# Nanobody substitutions against a Vibrio Sel1 repeat protein

The starting design is a 123-residue nanobody that rests its three CDR loops and part of its framework on the helices and loops of a Sel1 repeat family protein from Vibrio.

Target: MKLMAVFFLFFIYSTSSFSKELFAMENETEVRLCNNYKDIHHCFTGNIESKSDKDRLGAIVVYLNNYEKLHKLYDYNEILLNLSEMTYKRNFNALILEASIYYQGFHVDRDVNKSVALLKKVPEGKYSAATYGLLGKIYLYILNSNDKNSKKNELYILAKQSFYNSHLMGEESSTRALAFIMLKYGAKDDFIEAGKLLEYLASKGNKEDMDSYEKYQGYSTKILDDVD

Starting design: EVQLVESGGGVVQPGRSLRLSCAASGFKIKYYIMHWVRQAPGKGLEWIGNIAPRGNTDYNPSLKSLVTISRDDSTNTLYLQMNSLRAEDTAIYYCARSTFLRFLFGLDGIDSWGKGTLVTVSS

In silico complex, binder last:
Amino acid sequence: MKLMAVFFLFFIYSTSSFSKELFAMENETEVRLCNNYKDIHHCFTGNIESKSDKDRLGAIVVYLNNYEKLHKLYDYNEILLNLSEMTYKRNFNALILEASIYYQGFHVDRDVNKSVALLKKVPEGKYSAATYGLLGKIYLYILNSNDKNSKKNELYILAKQSFYNSHLMGEESSTRALAFIMLKYGAKDDFIEAGKLLEYLASKGNKEDMDSYEKYQGYSTKILDDVD
Amino acid sequence: EVQLVESGGGVVQPGRSLRLSCAASGFKIKYYIMHWVRQAPGKGLEWIGNIAPRGNTDYNPSLKSLVTISRDDSTNTLYLQMNSLRAEDTAIYYCARSTFLRFLFGLDGIDSWGKGTLVTVSS
Repeated sequence: MKLMAVFFLFFIYSTSSFSKELFAMENETEVRLCNNYKDIHHCFTGNIESKSDKDRLGAIVVYLNNYEKLHKLYDYNEILLNLSEMTYKRNFNALILEASIYYQGFHVDRDVNKSVALLKKVPEGKYSAATYGLLGKIYLYILNSNDKNSKKNELYILAKQSFYNSHLMGEESSTRALAFIMLKYGAKDDFIEAGKLLEYLASKGNKEDMDSYEKYQGYSTKILDDVD
Repeated sequence: EVQLVESGGGVVQPGRSLRLSCAASGFKIKYYIMHWVRQAPGKGLEWIGNIAPRGNTDYNPSLKSLVTISRDDSTNTLYLQMNSLRAEDTAIYYCARSTFLRFLFGLDGIDSWGKGTLVTVSS
């Protein structure tokens, strides 16, 4: 079981579908927001005080992605304050962005509990595949830190539910993460179900997924043959 | 102008330890999320771990007990310590950079790669 887990953190960090949806504020946002500006500095200053919450949040994304160049121009604490104003008003993209900051610990102390609390302010009917994926990652992080059995099982269920919901919404990175946690923390039935997920992913032709399924097949033959 | 240059690779016997270095220029590593990634012959890329600007590290769980990522901000150098090396650790090892939001894209989010250093674990 332990050796099968080696591949799946890799998968959590990989997919164009997951990243595209999570970041409507993404690299494409930076390109589109800044295409009429002479450089990143003018793009940021031109948008950070916009009346449009969408454009202002886009400027914050530009700041975070260009921190080395922009932190001398504009204090990071003012960025966090700007985000807090939008999260107070329950702007869902701002909530997700701030949750990502505290999950990562990006120039702040990491605070996964604050990250969960921010995500929980987004109604579940408004969750994207990316939001469920992030929530699953956070529960998985806490699970890896928790030695107590009762907490461990609760956190496994929460991570599994989060990744499953994201998977149902078509997010392949969450399909990989779901298979990972089933192999690492699940019972025998979860081990079998994980194999079906890995087979599905491999059928799409991605080399890393094919490698993961091949490795699963080697271990599953060994483990499942012990039933006879 | 962004450059990442790995060093410290070579042939090493199983069970030994090895420390890889990555010299960065054109940017300060303390402002970015820095990664180590490896590619075994004929295999896909495997993420090893990262280090965030505040020094928090995250690792591939299968490798967590075998590797340590650190950096020295004064020399702008990233390090990978690997212990108890096995034949399956034979790979090209890359250091890589991502910005805050690009780390959520996994390897697709890496905006700069080193050229890699080959580690061969052989008896």

Every structure and binding outcome here comes from computation, not experiment. Numbering is sequential along each chain.

Binder CDR3 sets F100 against a largely hydrophobic patch, CDR2 follows the target loop from F106 to R110, and CDR1 meets the target helix bearing E68 and H71. Each mutant carries substitutions in the template, the best binder so far.

## 1. Y31H/F100V

Y31 lies against target Y67, E68 and H71, hydrogen bonding to H71, while F100 contacts target L64, L97, S100, I101, Q104 and F106. Predicted binding is weaker, and no reliable pose emerges. Both replacements are smaller and may leave their sites underfilled.

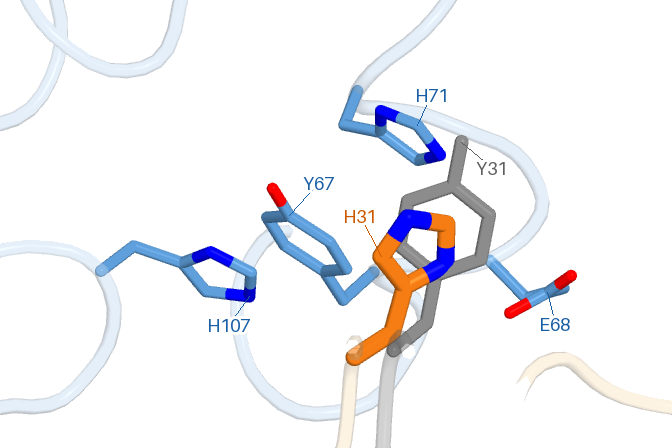
Y31H with target Y67, E68, H71 and H107, showing the old side chain in gray, the new in orange and target residues in blue. Here and below, any dashes link polar atoms that lie close in one sampled model; a bond that most other predictions lack is treated as absent in the text.

## 2. A52H/F100H

A52 grazes target Q104, and F100 occupies the hydrophobic patch. The modelled interaction gets much weaker, and the binder cannot be placed with confidence. A polar histidine probably suits target L64, L97 and I101 poorly, though A52H may share the cost.

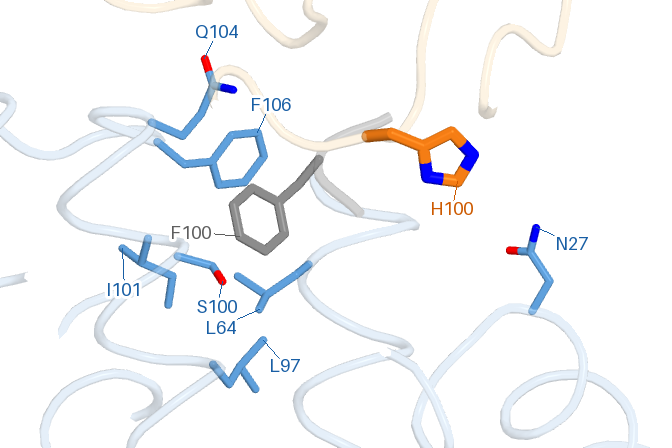
F100H laid onto the template's pose, near target L64, L97, I101 and F106.

## 3. T99N/F100I

T99 hydrogen bonds to target N65, beside the patch covered by F100. Predicted binding is far weaker, with an uncertain pose. Isoleucine is nonpolar but branched, so the patch may need a flat ring; the effect of T99N is not separable.

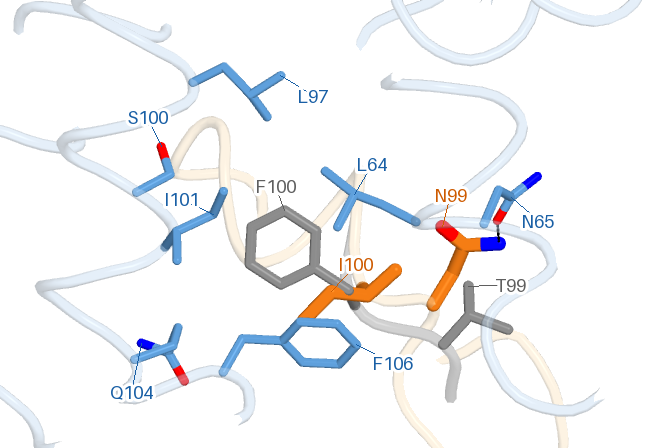
F100I and T99N with target L64, N65, L97 and I101.

## 4. K28T/R54K

The K28 backbone hydrogen bonds to target E68. R54 lies along target H107 and V108, bonds to the H107 backbone and forms a salt bridge with D109. Predicted binding is stronger, and this mutant becomes the template. T28 adds a side-chain hydrogen bond to E68, which plausibly explains the gain. K54 loses the bond to H107 but keeps the packing and salt bridge.

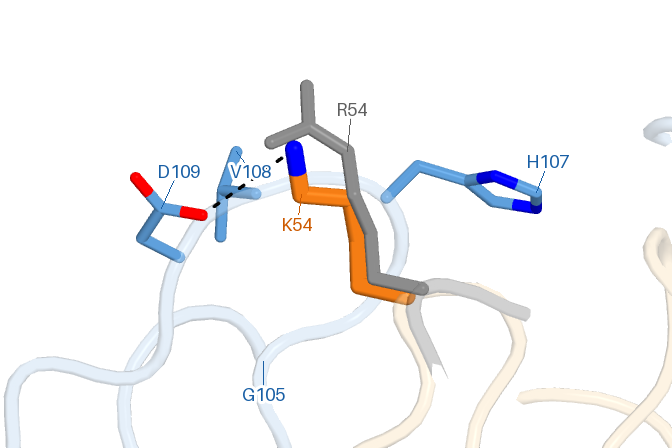
R54K with target G105, H107, V108 and D109.

## 5. P53R/D108F

P53 rests on target F106 and H107, while binder D108 only brushes target S16. The modelled interaction gets far weaker. No dependable pose is available, but a flexible, charged arginine may be a poor match for that aromatic surface.

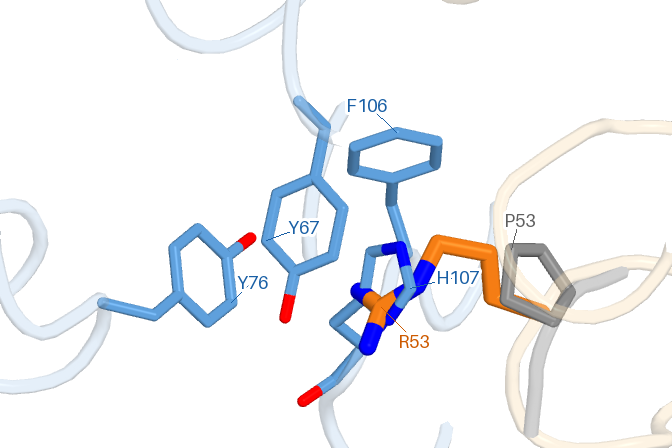
P53R overlaid on the template's pose, near target Y67, Y76, F106 and H107.

## 6. A52L/P53Y

A52 scarcely reaches target Q104, and P53 contacts target F106 and H107. Predicted binding is much stronger, so both substitutions are carried forward. L52 and Y53 now press against Q104, which gains hydrogen bonds to Y53 and the F100 backbone while losing contact with binder I33. Y53 also retains both of proline's partners. Enclosing Q104 more fully probably underlies the pair's benefit.

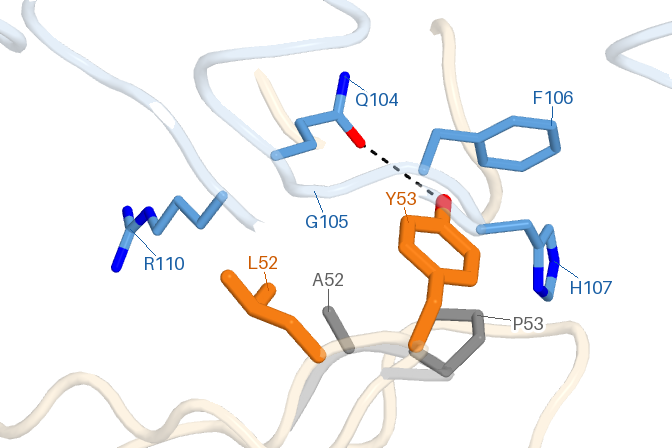
P53Y and A52L with target Q104, F106, H107 and R110.

## 7. L104F/D108A

Binder L104 lightly touches target L134, K137 and S173, and binder D108 now sits against target S16. Predicted binding is essentially unchanged, and the template stays. F104 reaches target F18, L22, S100 and L134, whereas A108 merely grazes target F7. The gained and lost packing may offset each other.

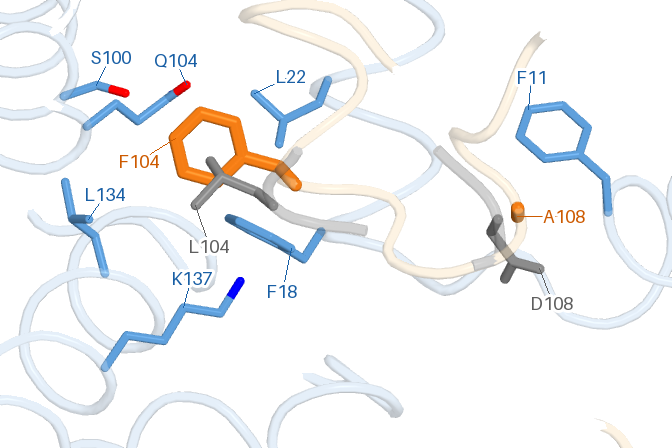
L104F and D108A with target F18, L22, S100 and L134.

## 8. F100T/L107T

F100 fills the hydrophobic patch, and binder L107 contacts target Y13 and S14. The modelled interaction gets much weaker. The pose shifts, leaving T100 just touching target N65 and T107 without a stable partner. Small, polar threonines probably cannot replace the lost nonpolar surface.

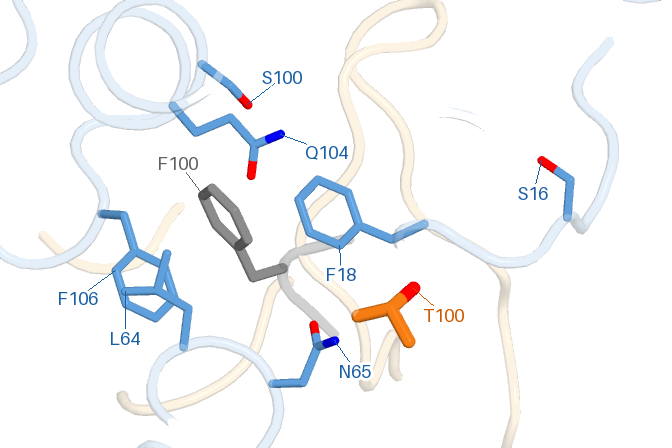
F100T with target L64, N65, S100, Q104 and F106.

## 9. Y53H/F103S

Y53 hydrogen bonds to target Q104 and contacts F106 and H107, while binder F103 lies on target Y103 and Q104. Here predicted binding is far weaker. H53 keeps the two ring contacts but loses Q104, which S103 hardly reaches. A looser hold on Q104 is the likely cause, although binder L104 now contacts it and T99 bonds to target N65.

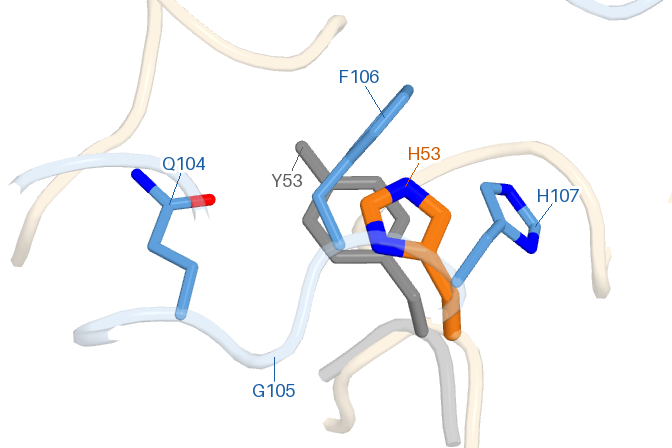
Y53H with target Q104, G105, F106 and H107.

## 10. S98T/T99P

Neither S98 nor T99, both in CDR3, holds a steady target contact in the template. The modelled interaction gets stronger, making this mutant the new template. The new residues also lack stable partners, but binder F103 gains target S100 and L134, and binder L104 gains target F23, while Y32 loses its hold on target E68. The benefit is presumably indirect, perhaps through a better-positioned CDR3.

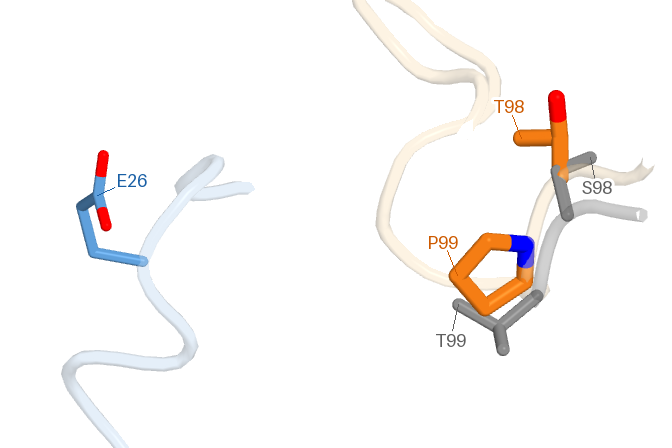
T99P and S98T with target E26.

## 11. Y53P/F100I

Y53 and F100 both contact target Q104 and F106, with F100 extending across the hydrophobic patch. Predicted binding is much weaker, and the binder's placement is unreliable. Removing both rings probably dismantles the packing around Q104.

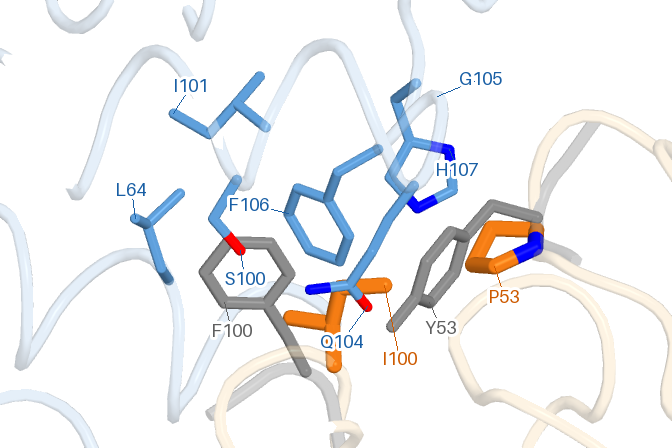
F100I and Y53P laid onto the template's pose, near target L64, I101, Q104, F106 and H107.

## 12. Y32N/L52Y

Y32 now only skims target E68, and L52 contacts target Q104 and R110. The modelled interaction gets far weaker. N32 has no lasting contact, and Y52 keeps leucine's partners, but CDR3 loses contacts with target S100, A130 and L134. The bulkier tyrosine may disturb CDR3, though the local contacts do not explain so large a drop.

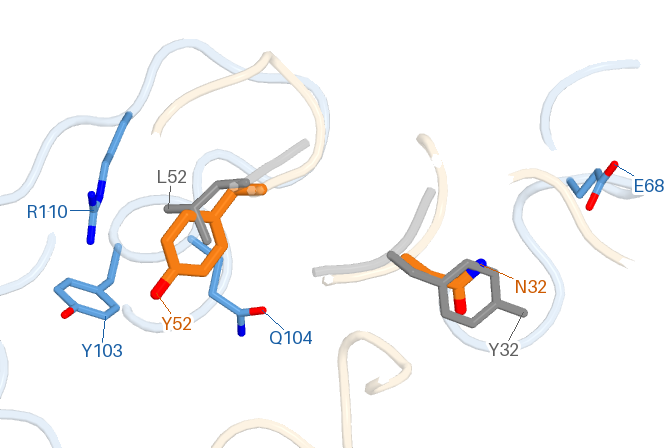
L52Y and Y32N with target E68, Y103, Q104 and R110.

## 13. F105Y/D108S

Binder F105 covers target F23, A24, M25 and E171, while D108 brushes target M25 and R176. Predicted binding stays about the same, and neither substitution is kept. Y105 gains a hydrogen bond to the F23 backbone but loses A24, and S108 remains peripheral. The extra hydroxyl appears to be tolerated.

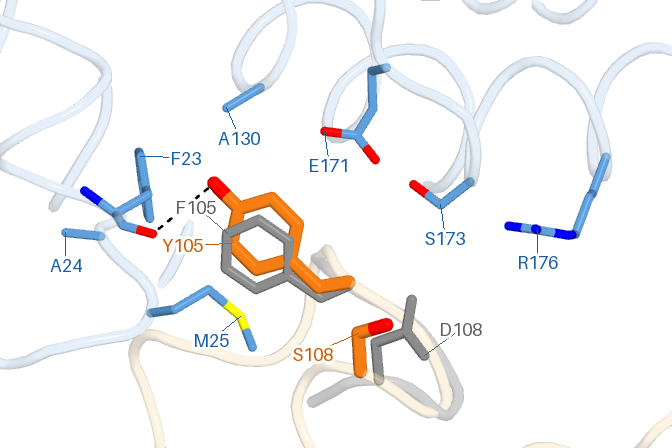
F105Y and D108S with target F23, A24, M25, E171 and R176.

## 14. P99S/L107F

Binder P99 and L107 both lack persistent target contacts in this template. The modelled interaction gets weaker. F107 reaches target I12, F163, A177 and F180, and the pose shifts to bring the framework onto target Y13. Meanwhile L52, N56 and P61 lose target Q104, R110 and F180, respectively. The new packing seems to come at the expense of more useful contacts.

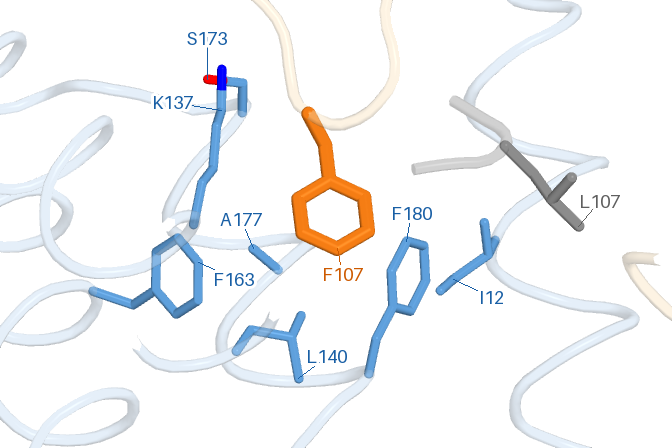
L107F with target I12, F163, A177 and F180, the old binder laid onto the new pose.

## 15. Y53K/L101F

Y53 engages target Q104, F106 and H107, and binder L101 sits against target F23, V61 and N65. Predicted binding is far weaker, with no trustworthy pose. Lysine lacks tyrosine's flat face and phenylalanine may crowd the leucine site, so either could be responsible.

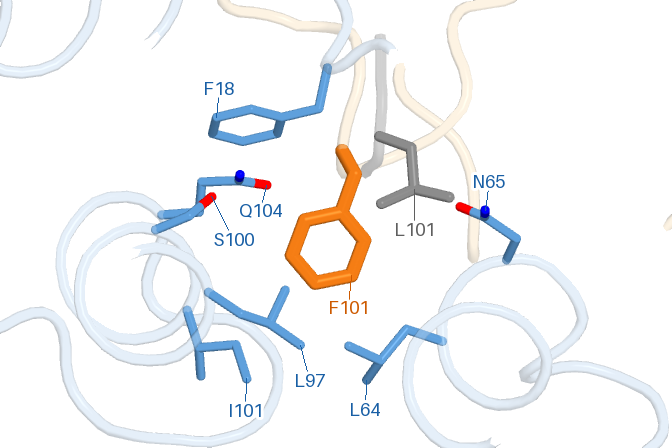
L101F with target F18, L64, N65, L97 and I101.

## 16. Y31G/Y53W

Y31 contacts target Y67, E68 and H107 and hydrogen bonds to H71, while Y53 bonds to target Q104. For this pair, predicted binding is weaker. G31 barely reaches E68. W53 preserves tyrosine's packing, but Q104 loses its hydrogen bonds to binder positions 53 and 100. The tyrosines probably contribute through their hydroxyls as well as their rings.

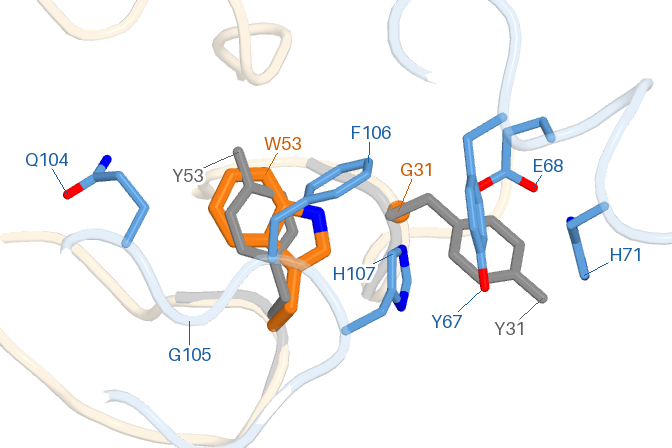
Y53W and Y31G with target Y67, E68, H71, Q104, F106 and H107.

## 17. T28K/L52A

T28 hydrogen bonds to target E68, and L52 lies against target Q104 and R110. The modelled interaction gets weaker. K28 still contacts E68 but approaches the like charge of target K72. A52 has no steady partner, and binder Y31 and Y53 lose their hydrogen bonds. Repulsion and lost packing may both contribute.

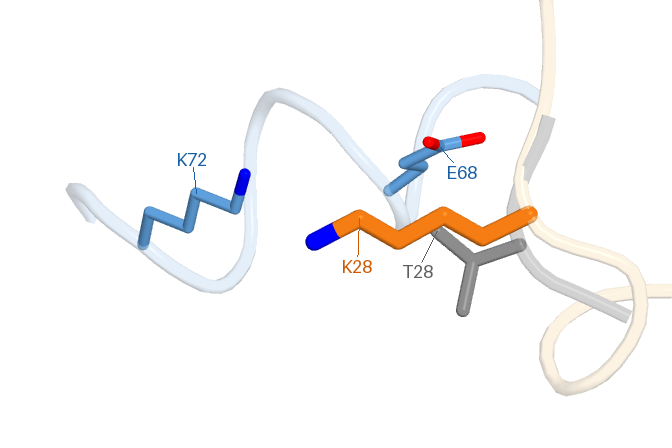
T28K with target E68 and K72.

## The best design and what the predictions favor

Mutant 10 is the best overall, carrying K28T/A52L/P53Y/R54K/S98T/T99P. Its interface is confidently modelled, and its predicted binding is much stronger than that of the starting design.

Final design: EVQLVESGGGVVQPGRSLRLSCAASGFTIKYYIMHWVRQAPGKGLEWIGNILYKGNTDYNPSLKSLVTISRDDSTNTLYLQMNSLRAEDTAIYYCARTPFLRFLFGLDGIDSWGKGTLVTVSS

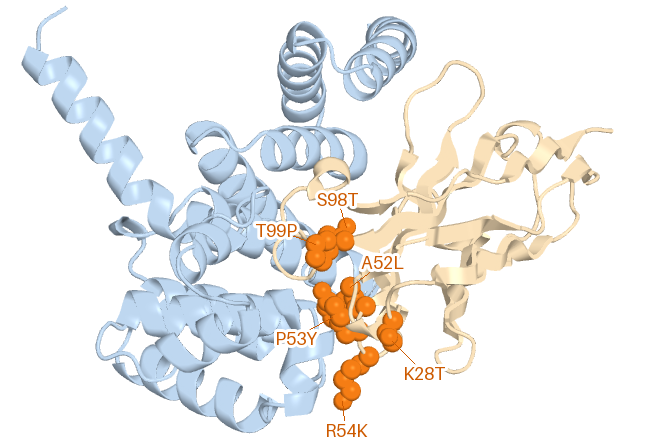
The final complex, with the target pale blue, the binder pale orange and side chains that differ from the start as orange spheres.

Because substitutions come in pairs, preferences at single positions are inferences. The predictions favor a binder that surrounds target Q104, with phenylalanine at 100 on the adjoining hydrophobic patch, leucine at 52 and a hydrogen-bonding tyrosine at 53. Nonpolar side chains at binder 101, 103, 104 and 105 extend this core toward target F23 and L134, apparently supported by T98 and P99. At the edges, the favored design bonds T28 to target E68 and Y31 to target H71, and pairs K54 and D58 with the opposite charges of target D109 and R110.

The predictions argue against replacing F100 with smaller or polar residues, placing a positive charge at 53 or 28, putting a ring at 52, or stripping the rings from 31 and 103. Extra hydrophobic bulk brings no predicted gain in the mutants that add it at 104 or 107, and is best avoided where it shifts the binder away from its established contacts.